Engineer: The starting design is a nanobody against a phosphotransferase enzyme family protein from Bacteroidota.

Target: MKSIFPATYSTLCPIALSELIAEKYGLKNVQCKLLVRGVGDTYRVESEEDRFILRIYRSSHRSLDHIKEEVRLLQALKDAHVSVSYPITTLSGKPILKLEAIEGERYAVLFSFVKGRVIRVMNDNQFRALGNEM

Starting design: QVQLQESGGGLVQPGGSLRLSCSASGSISSFLAVGWYRQALGKQRELVANIYRLGSTEYIDSVKGRFTISRDNAKNMVYLQMNSLKPEDTAVYFCNAISSVPGRPGEYDHYWGQGTQVTVSS

Backbone model:
Amino acid sequence: MKSIFPATYSTLCPIALSELIAEKYGLKNVQCKLLVRGVGDTYRVESEEDRFILRIYRSSHRSLDHIKEEVRLLQALKDAHVSVSYPITTLSGKPILKLEAIEGERYAVLFSFVKGRVIRVMNDNQFRALGNEM
Amino acid sequence: QVQLQESGGGLVQPGGSLRLSCSASGSISSFLAVGWYRQALGKQRELVANIYRLGSTEYIDSVKGRFTISRDNAKNMVYLQMNSLKPEDTAVYFCNAISSVPGRPGEYDHYWGQGTQVTVSS
């Protein structure tokens, strides 16, 4: 059996992501389509119930702690009635999924879809400034 | 409306085994997930294991390799095989079923049993 060449970054299979999202979030007839590749990969998620945005983070650019702070901030903005794409929890109550890719651990978050908006990735300075004001 | 009833708890020595059973009053195949949570004295209820409608399973790290969740959809039963038990596994174990809230993606209804005590003690 030939060994698998190591990778620093992989683009995850949309069909496999569709199956994962359907199961972990209890959604029907899920289709994931890649929209943007950048600091992280962004997919549009279509289902019978609704549309969502799925973000798959690069471990080299975002630590779990940074992702947790982003999730906390977006949830706080939602609770303050700001119109944002907010994180959706899994059936087990988790806002962040861990995936095992060929290059190692990756994290994913499913967000609500806000018509006419794109989920922005805040840089560290923007994130810290917003958090200090809260 | 669905009723869940656990059985199989008890007192066991460290390293021992128990098998928990959960009987449901209705079809478990219609739930998004069924599973087991536990609550130790003075602590919050925590997930132990889930089995999802399509068959995949989820375990917390502390029980991986020791516990196995399974189900029998025809009998509306959910099982938790607990091997190599440790004192830190002592808790009340609750059967759980999860359904969607119609029209509210990401919101879920939880149904709970009464709980069964598991005590691991020398």
């Amino acid at each position: 059996m030939k060994s698998i060449f190591p990778a620093t970054y992989s683009t995850l299979c949309p069909i496999a992501l569709s199956e994962l999202i359907a199961e972990k979030y209890g959604l029907k007839n899920v289709q994931c389509k890649l929209l943007v590749r950048g600091v992280g990969d962004t997919y549009r998620v279509e289902s019978e119930e609704d549309r969502f945005i799925l973000r798959i983070y690069r471990s080299s650019h975002r630590s779990l702690d940074h992702i947790k702070e982003e999730v906390r901030l977006l949830q706080a903005l939602k609770d303050a009635h700001v119109s944002v794409s907010y994180p959706i929890t899994t059936l087990s109550g988790k806002p962040i999924l861990k995936l095992e890719a060929i290059e190692g651990e990756r994290y994913a978050v499913l967000f609500s879809f806000v018509k006419g908006r794109v989920i922005r990735v805040m840089n560290d300075n923007q994130f810290r400034a917003l958090g200090n004001e809260m | 409306q669905v009723q869940l009833q656990e059985s199989g708890g008890g007192l066991v020595q460290p390293g021992g085994s128990l098998r928990l059973s959960c009987s449901a009053s209705g079809s478990i195949s219609s739930f998004l997930a069924v599973g087991w949570y536990r609550q130790a004295l003075g602590k919050q209820r925590e997930l132990v294991a889930n089995i999802y409608r399509l068959g995949s399973t989820e375990y917390i790290d502390s029980v991986k390799g020791r516990f196995t969740i399974s189900r029998d959809n025809a009998k509306n039963m959910v099982y938790l095989q607990m091997n190599s038990l440790k004192p830190e596994d002592t808790a009340v174990y609750f059967c759980n079923a999860i359904s969607s809230v119609p029209g509210r993606p990401g919101e879920y209804d939880h149904y709970w049993g009464q709980g069964t005590q598991v005590t691991v003690s020398s």

How does it sit?

Analyst: Every structure and outcome here is computed, not measured. With each chain numbered sequentially, the binder's Leu32 in CDR1, Tyr52 in CDR2, and Ile98 and Tyr108 in CDR3 surround the target's loop residue Leu91. The binder's Ser56 and Glu58 make polar contacts, while its Pro105 rests against the target's Asp50 and Phe52.

Engineer: The first step is L54N with P105G. Binder Leu54 in CDR2 grazes target Glu23, and Pro105 has those contacts. Does the variant at least match the start?

Analyst: No, it is predicted to fall far short, with no reliable pose. Glycine may loosen CDR3, though either substitution could be responsible.

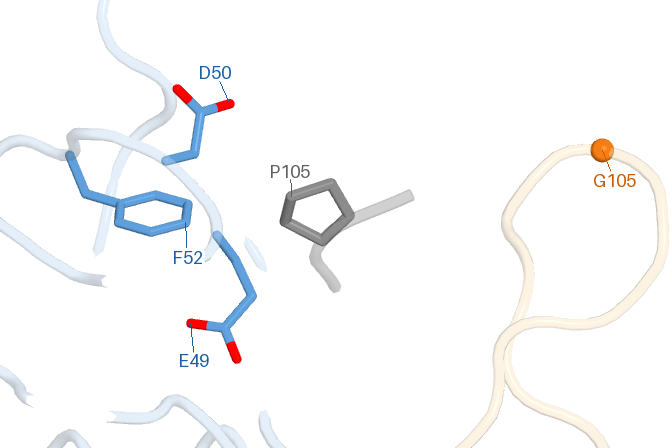
P105G laid onto the earlier pose near target Glu49, Asp50 and Phe52, with old side chains gray, new ones orange and target residues blue. Here and below, any dashes link polar atoms that lie close in one sampled model; only those that persist from model to model count as bonds in the text.

Engineer: Binder Leu32 touches target Gly26 and Leu91; binder Tyr52 touches target Glu23, Lys24 and Leu91. Do L32F and Y52I cost us binding?

Analyst: Yes, the predicted loss is large, and placement becomes uncertain. Reshaping two neighbors of target Leu91 may spoil the fit.

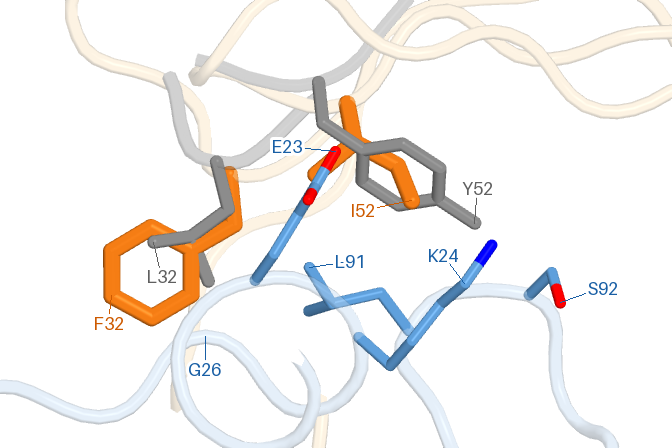
Y52I and L32F beside target Glu23, Lys24, Gly26 and Leu91.

Engineer: Do L32M and L54R, replacing the leucines by target Leu91 and Glu23 respectively, do anything?

Analyst: Yes, they strengthen predicted binding, and both carry forward. Binder Met32 keeps leucine's contacts, Arg54 has no stable partner, and the Gly106 backbone gains a hydrogen bond to target Thr89. Flexible methionine may settle more easily, but neither substitution is isolated.

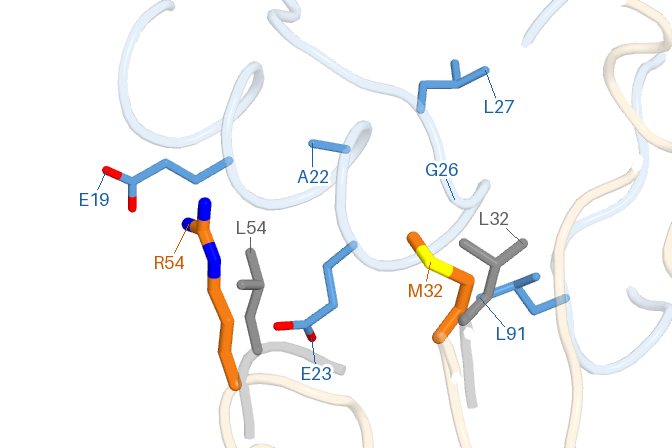
L32M and L54R near target Glu23, Gly26 and Leu91.

Engineer: Binder Asn50 brushes target Ser92, Tyr52 lies against target Glu23, Lys24 and Leu91, and Arg54 is free. Would N50D, Y52F and R54P make things worse or better?

Analyst: Much worse in the prediction, with no dependable pose. Proline could distort CDR2, or the added negative charge could be unwelcome.

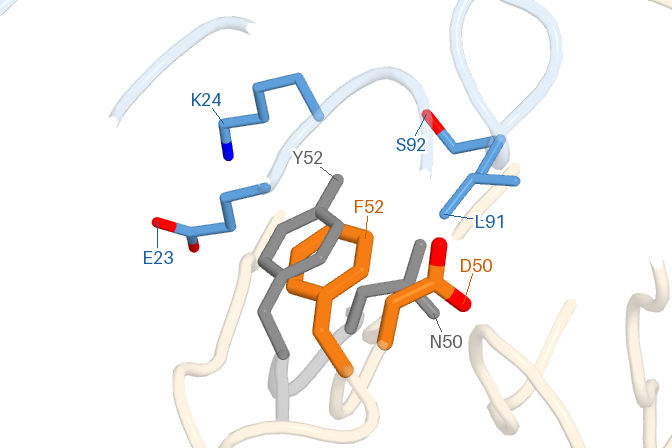
Y52F and N50D near target Glu23, Lys24, Leu91 and Ser92.

Engineer: Binder Glu58 now only skims target Lys24, Ser92 and Lys94, while Ile98 contacts target Leu91. How does E58Q with I98F rank against the best design so far?

Analyst: Far below it in predicted binding, without a trustworthy pose. Glutamine gives up a charge near lysines, and phenylalanine may crowd target Leu91.

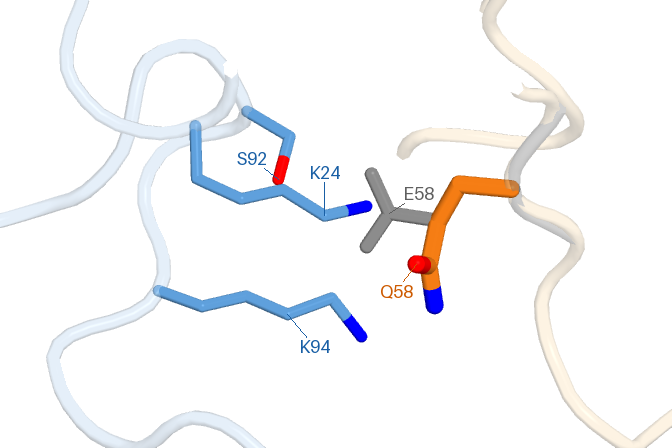
E58Q laid onto the earlier pose near target Lys24, Ser92 and Lys94.

Engineer: Binder Ser56 hydrogen-bonds to target Glu23. Binder Tyr108 bonds to the target backbone at Tyr25 and Thr89 and touches Thr90 and Leu91. Does S56D with Y108F clear the bar?

Analyst: No, it is predicted to fall short. Binder Asp56 puts like charge beside target Glu23. Binder Phe108, lacking the hydroxyl, touches target Gly26 and Leu91 without hydrogen bonds. The binder's Pro105 and Gly106 also lose their contacts. Both repulsion and lost anchoring probably matter.

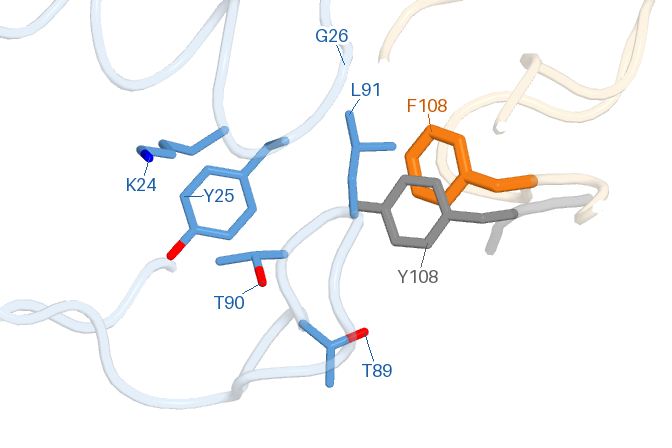
Y108F near target Tyr25, Gly26, Thr89 and Leu91.

Engineer: Binder Asn50 brushes target Ser92, Pro105 meets target Phe52, and the Gly106 backbone bonds to target Thr89. Do N50E, P105F and G106K cost anything?

Analyst: Yes, much predicted binding is lost, and no pose is convincing. Replacing proline and glycine may disrupt the CDR3 turn, though N50E could contribute.

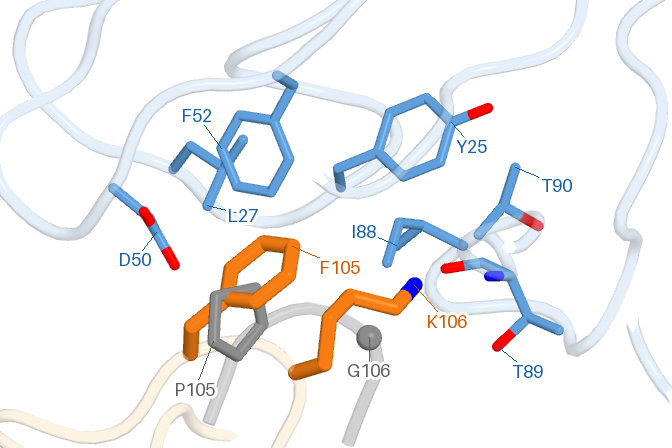
P105F and G106K laid onto the earlier pose near target Phe52, Ile88 and Thr89.

Engineer: Do E58Y and Y108N have any effect? Binder Glu58 skims the target's lysines, and Tyr108 grips the target at Tyr25 and from Thr89 to Leu91.

Analyst: Yes, they sharply weaken predicted binding, leaving the pose unresolved. Asparagine is probably too short to replace tyrosine, and the acid is gone too.

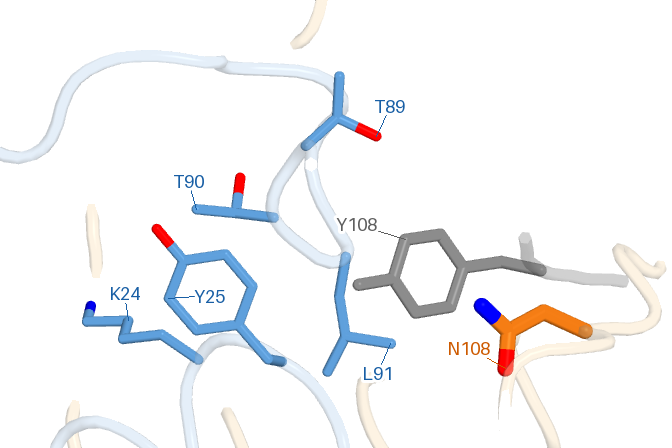
Y108N laid onto the earlier pose near target Tyr25, Thr89 and Leu91.

Engineer: Binder Tyr52 and Ile98 both flank target Leu91. Would Y52W with I98W be worse or better?

Analyst: Far worse, by prediction, with no credible placement. Two tryptophans may exceed the available room.

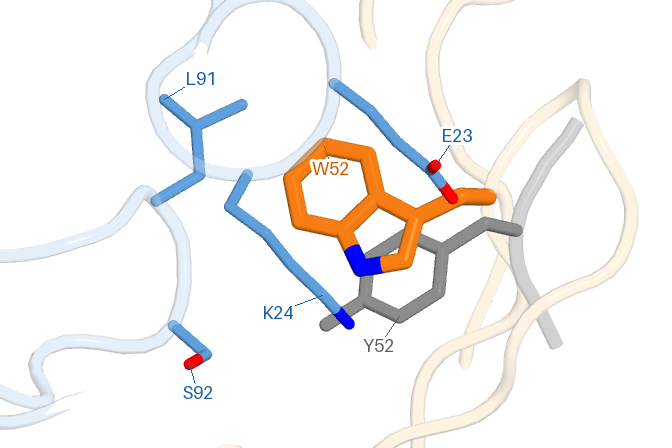
Y52W near target Glu23, Lys24 and Leu91.

Engineer: Binder Met32 touches target Gly26 and Leu91, and Arg54 has no lasting contact. Where does M32D with R54K rank?

Analyst: Far above the best design so far in predicted binding, so both are kept. Binder Asp32 touches the same residues, Lys54 stays free, and Ser100 gains a hydrogen bond to the backbone of target Gly26. A shorter residue may let CDR3 approach, but the contacts don't fully explain the gain.

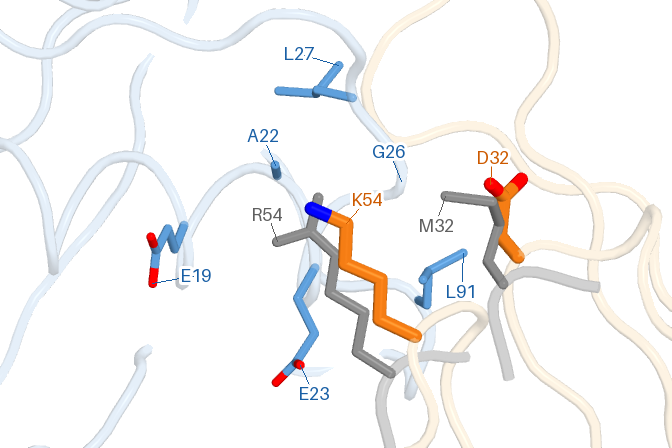
M32D and R54K near target Glu23, Gly26 and Leu91.

Engineer: Next come K54R, I98Q and S100A. Binder Lys54 is free, Ile98 touches target Leu91, and Ser100 has that new bond. Does this clear the bar?

Analyst: Yes, it is predicted to surpass it, and all three carry forward. Binder Gln98 touches target Leu91 and hydrogen-bonds to its backbone. Binder Ala100 rests on target Gly26 without the bond, and Arg54 grazes target Glu23. The binder's Ala33 also reaches target Leu91, and its Glu58 gains a salt bridge to target Lys24. Glutamine plausibly helps by combining packing with bonding, though the credit can't be separated.

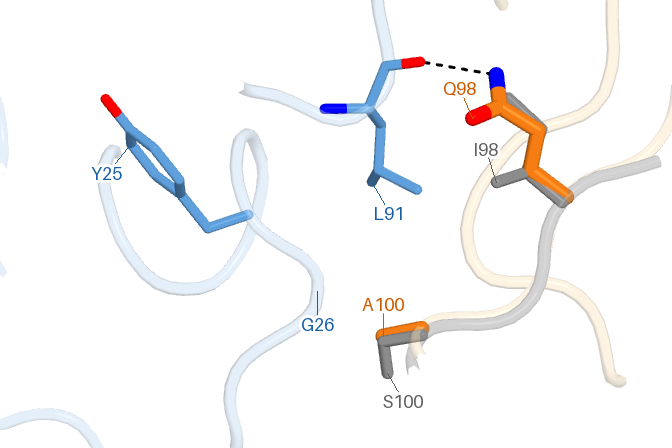
S100A and I98Q near target Tyr25, Gly26 and Leu91.

Engineer: Binder Arg54 grazes target Glu23, while Glu58 bridges to target Lys24 and Lys94 and bonds to Ser92. Do R54I and E58Y cost binding?

Analyst: Yes, the modelled loss is large. Binder Ile54 contacts target Glu23, and Tyr58 leans on target Ser92, which also gains the binder's Leu47, Asn50 and Tyr52 as partners. These apparently can't make up for the lost salt bridges, though R54I may hurt too.

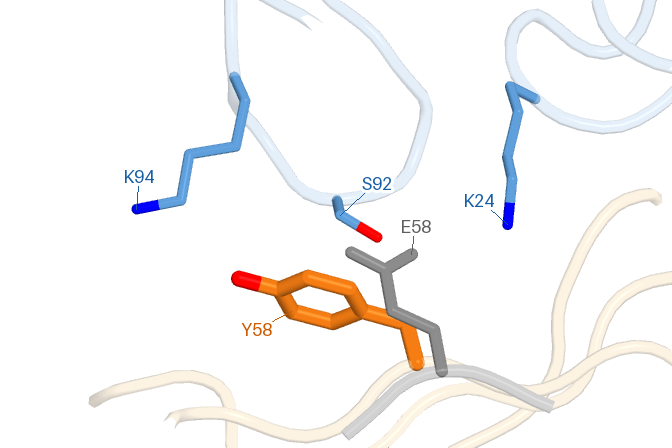
E58Y near target Lys24, Ser92 and Lys94.

Engineer: Binder Asp32 touches target Gly26 and Leu91, and the Gly103 backbone bonds to target Glu49. Do D32E and G103E change anything?

Analyst: Yes, predicted binding weakens greatly, and the pose is uncertain. Binder Glu103 might be repelled by target Glu49 and Asp50, but D32E's share is unknown.

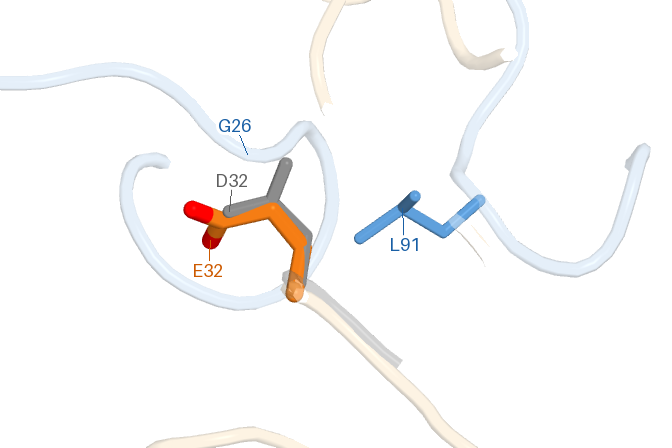
D32E laid onto the earlier pose near target Gly26 and Leu91.

Engineer: Binder Pro105 touches target Asp50, Phe52 and Ile88, and the Gly106 backbone bonds to target Thr89. Would P105Y with G106S be worse or better?

Analyst: Much worse, the prediction says. Binder Tyr105 adds contact with target Leu27 and a hydrogen bond to Asp50, and binder Ser106 bonds to target Thr89, including its backbone. But the binder's Ala33, Gly103 and Tyr108 lose contact with target Leu91, Glu49 and Thr89 respectively. Local gains seem to displace the loop.

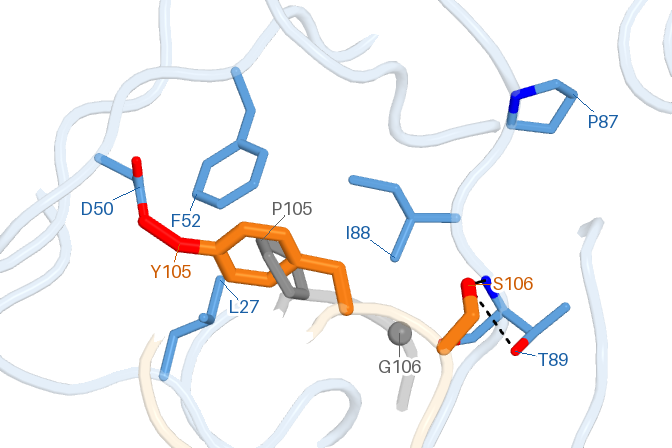
P105Y and G106S near target Leu27, Asp50, Phe52 and Thr89.

Engineer: Binder Tyr52 touches target Glu23, Lys24 and Leu91; Ser99 and Asp109 in CDR3 have no consistent partners. How do Y52L, S99N and D109N rank?

Analyst: About level in predicted binding, so they aren't adopted. Binder Leu52 keeps tyrosine's contacts, suggesting the ring is dispensable, and both asparagines stay free. The binder's Leu47 and Asn50 engage target Ser92 and its Arg54 backbone bonds to target Glu23, but Glu58 loses its bridge to target Lys94.

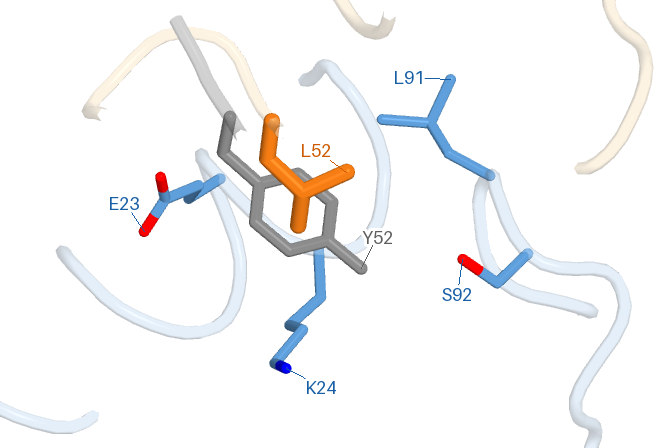
Y52L near target Glu23, Lys24 and Leu91.

Engineer: Which design is best overall?

Analyst: The one carrying L32D, L54R, I98Q and S100A, predicted to bind far better than the start, with a confidently modelled interface.

Final design: QVQLQESGGGLVQPGGSLRLSCSASGSISSFDAVGWYRQALGKQRELVANIYRRGSTEYIDSVKGRFTISRDNAKNMVYLQMNSLKPEDTAVYFCNAQSAVPGRPGEYDHYWGQGTQVTVSS

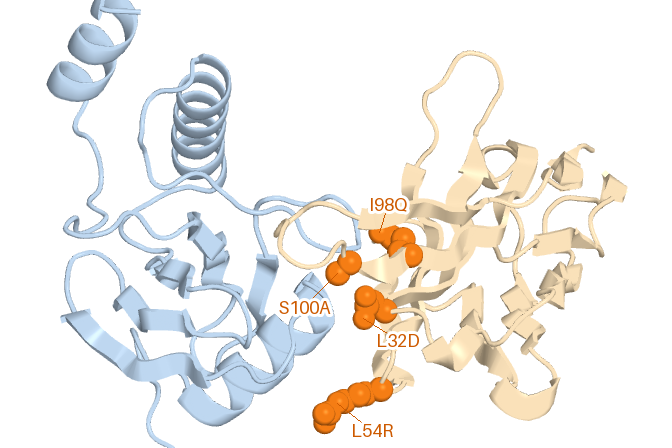
The final complex, target pale blue and binder pale orange, with side chains that differ from the start as orange spheres.

Engineer: What does this target want from a binder?

Analyst: The predictions favor a snug enclosure of target Leu91 by the binder's Asp32, Ala33, Gln98, Tyr108 and a tyrosine or leucine at 52, with small Ala100 against target Gly26. They favor hydrogen bonds to the target backbone from binder Gln98 and Tyr108, neutral Ser56 beside target Glu23, and acidic Glu58 facing target Lys24 and Lys94. Binder position 54 fares best with arginine or lysine, despite little contact, and CDR3 with Gly103, Pro105 and Gly106 intact.

They disfavor added aromatic bulk around target Leu91, acids beside the target's acids, and trading salt bridges or loop shape for extra contacts. Since substitutions always come in groups here, each single-position preference remains an inference.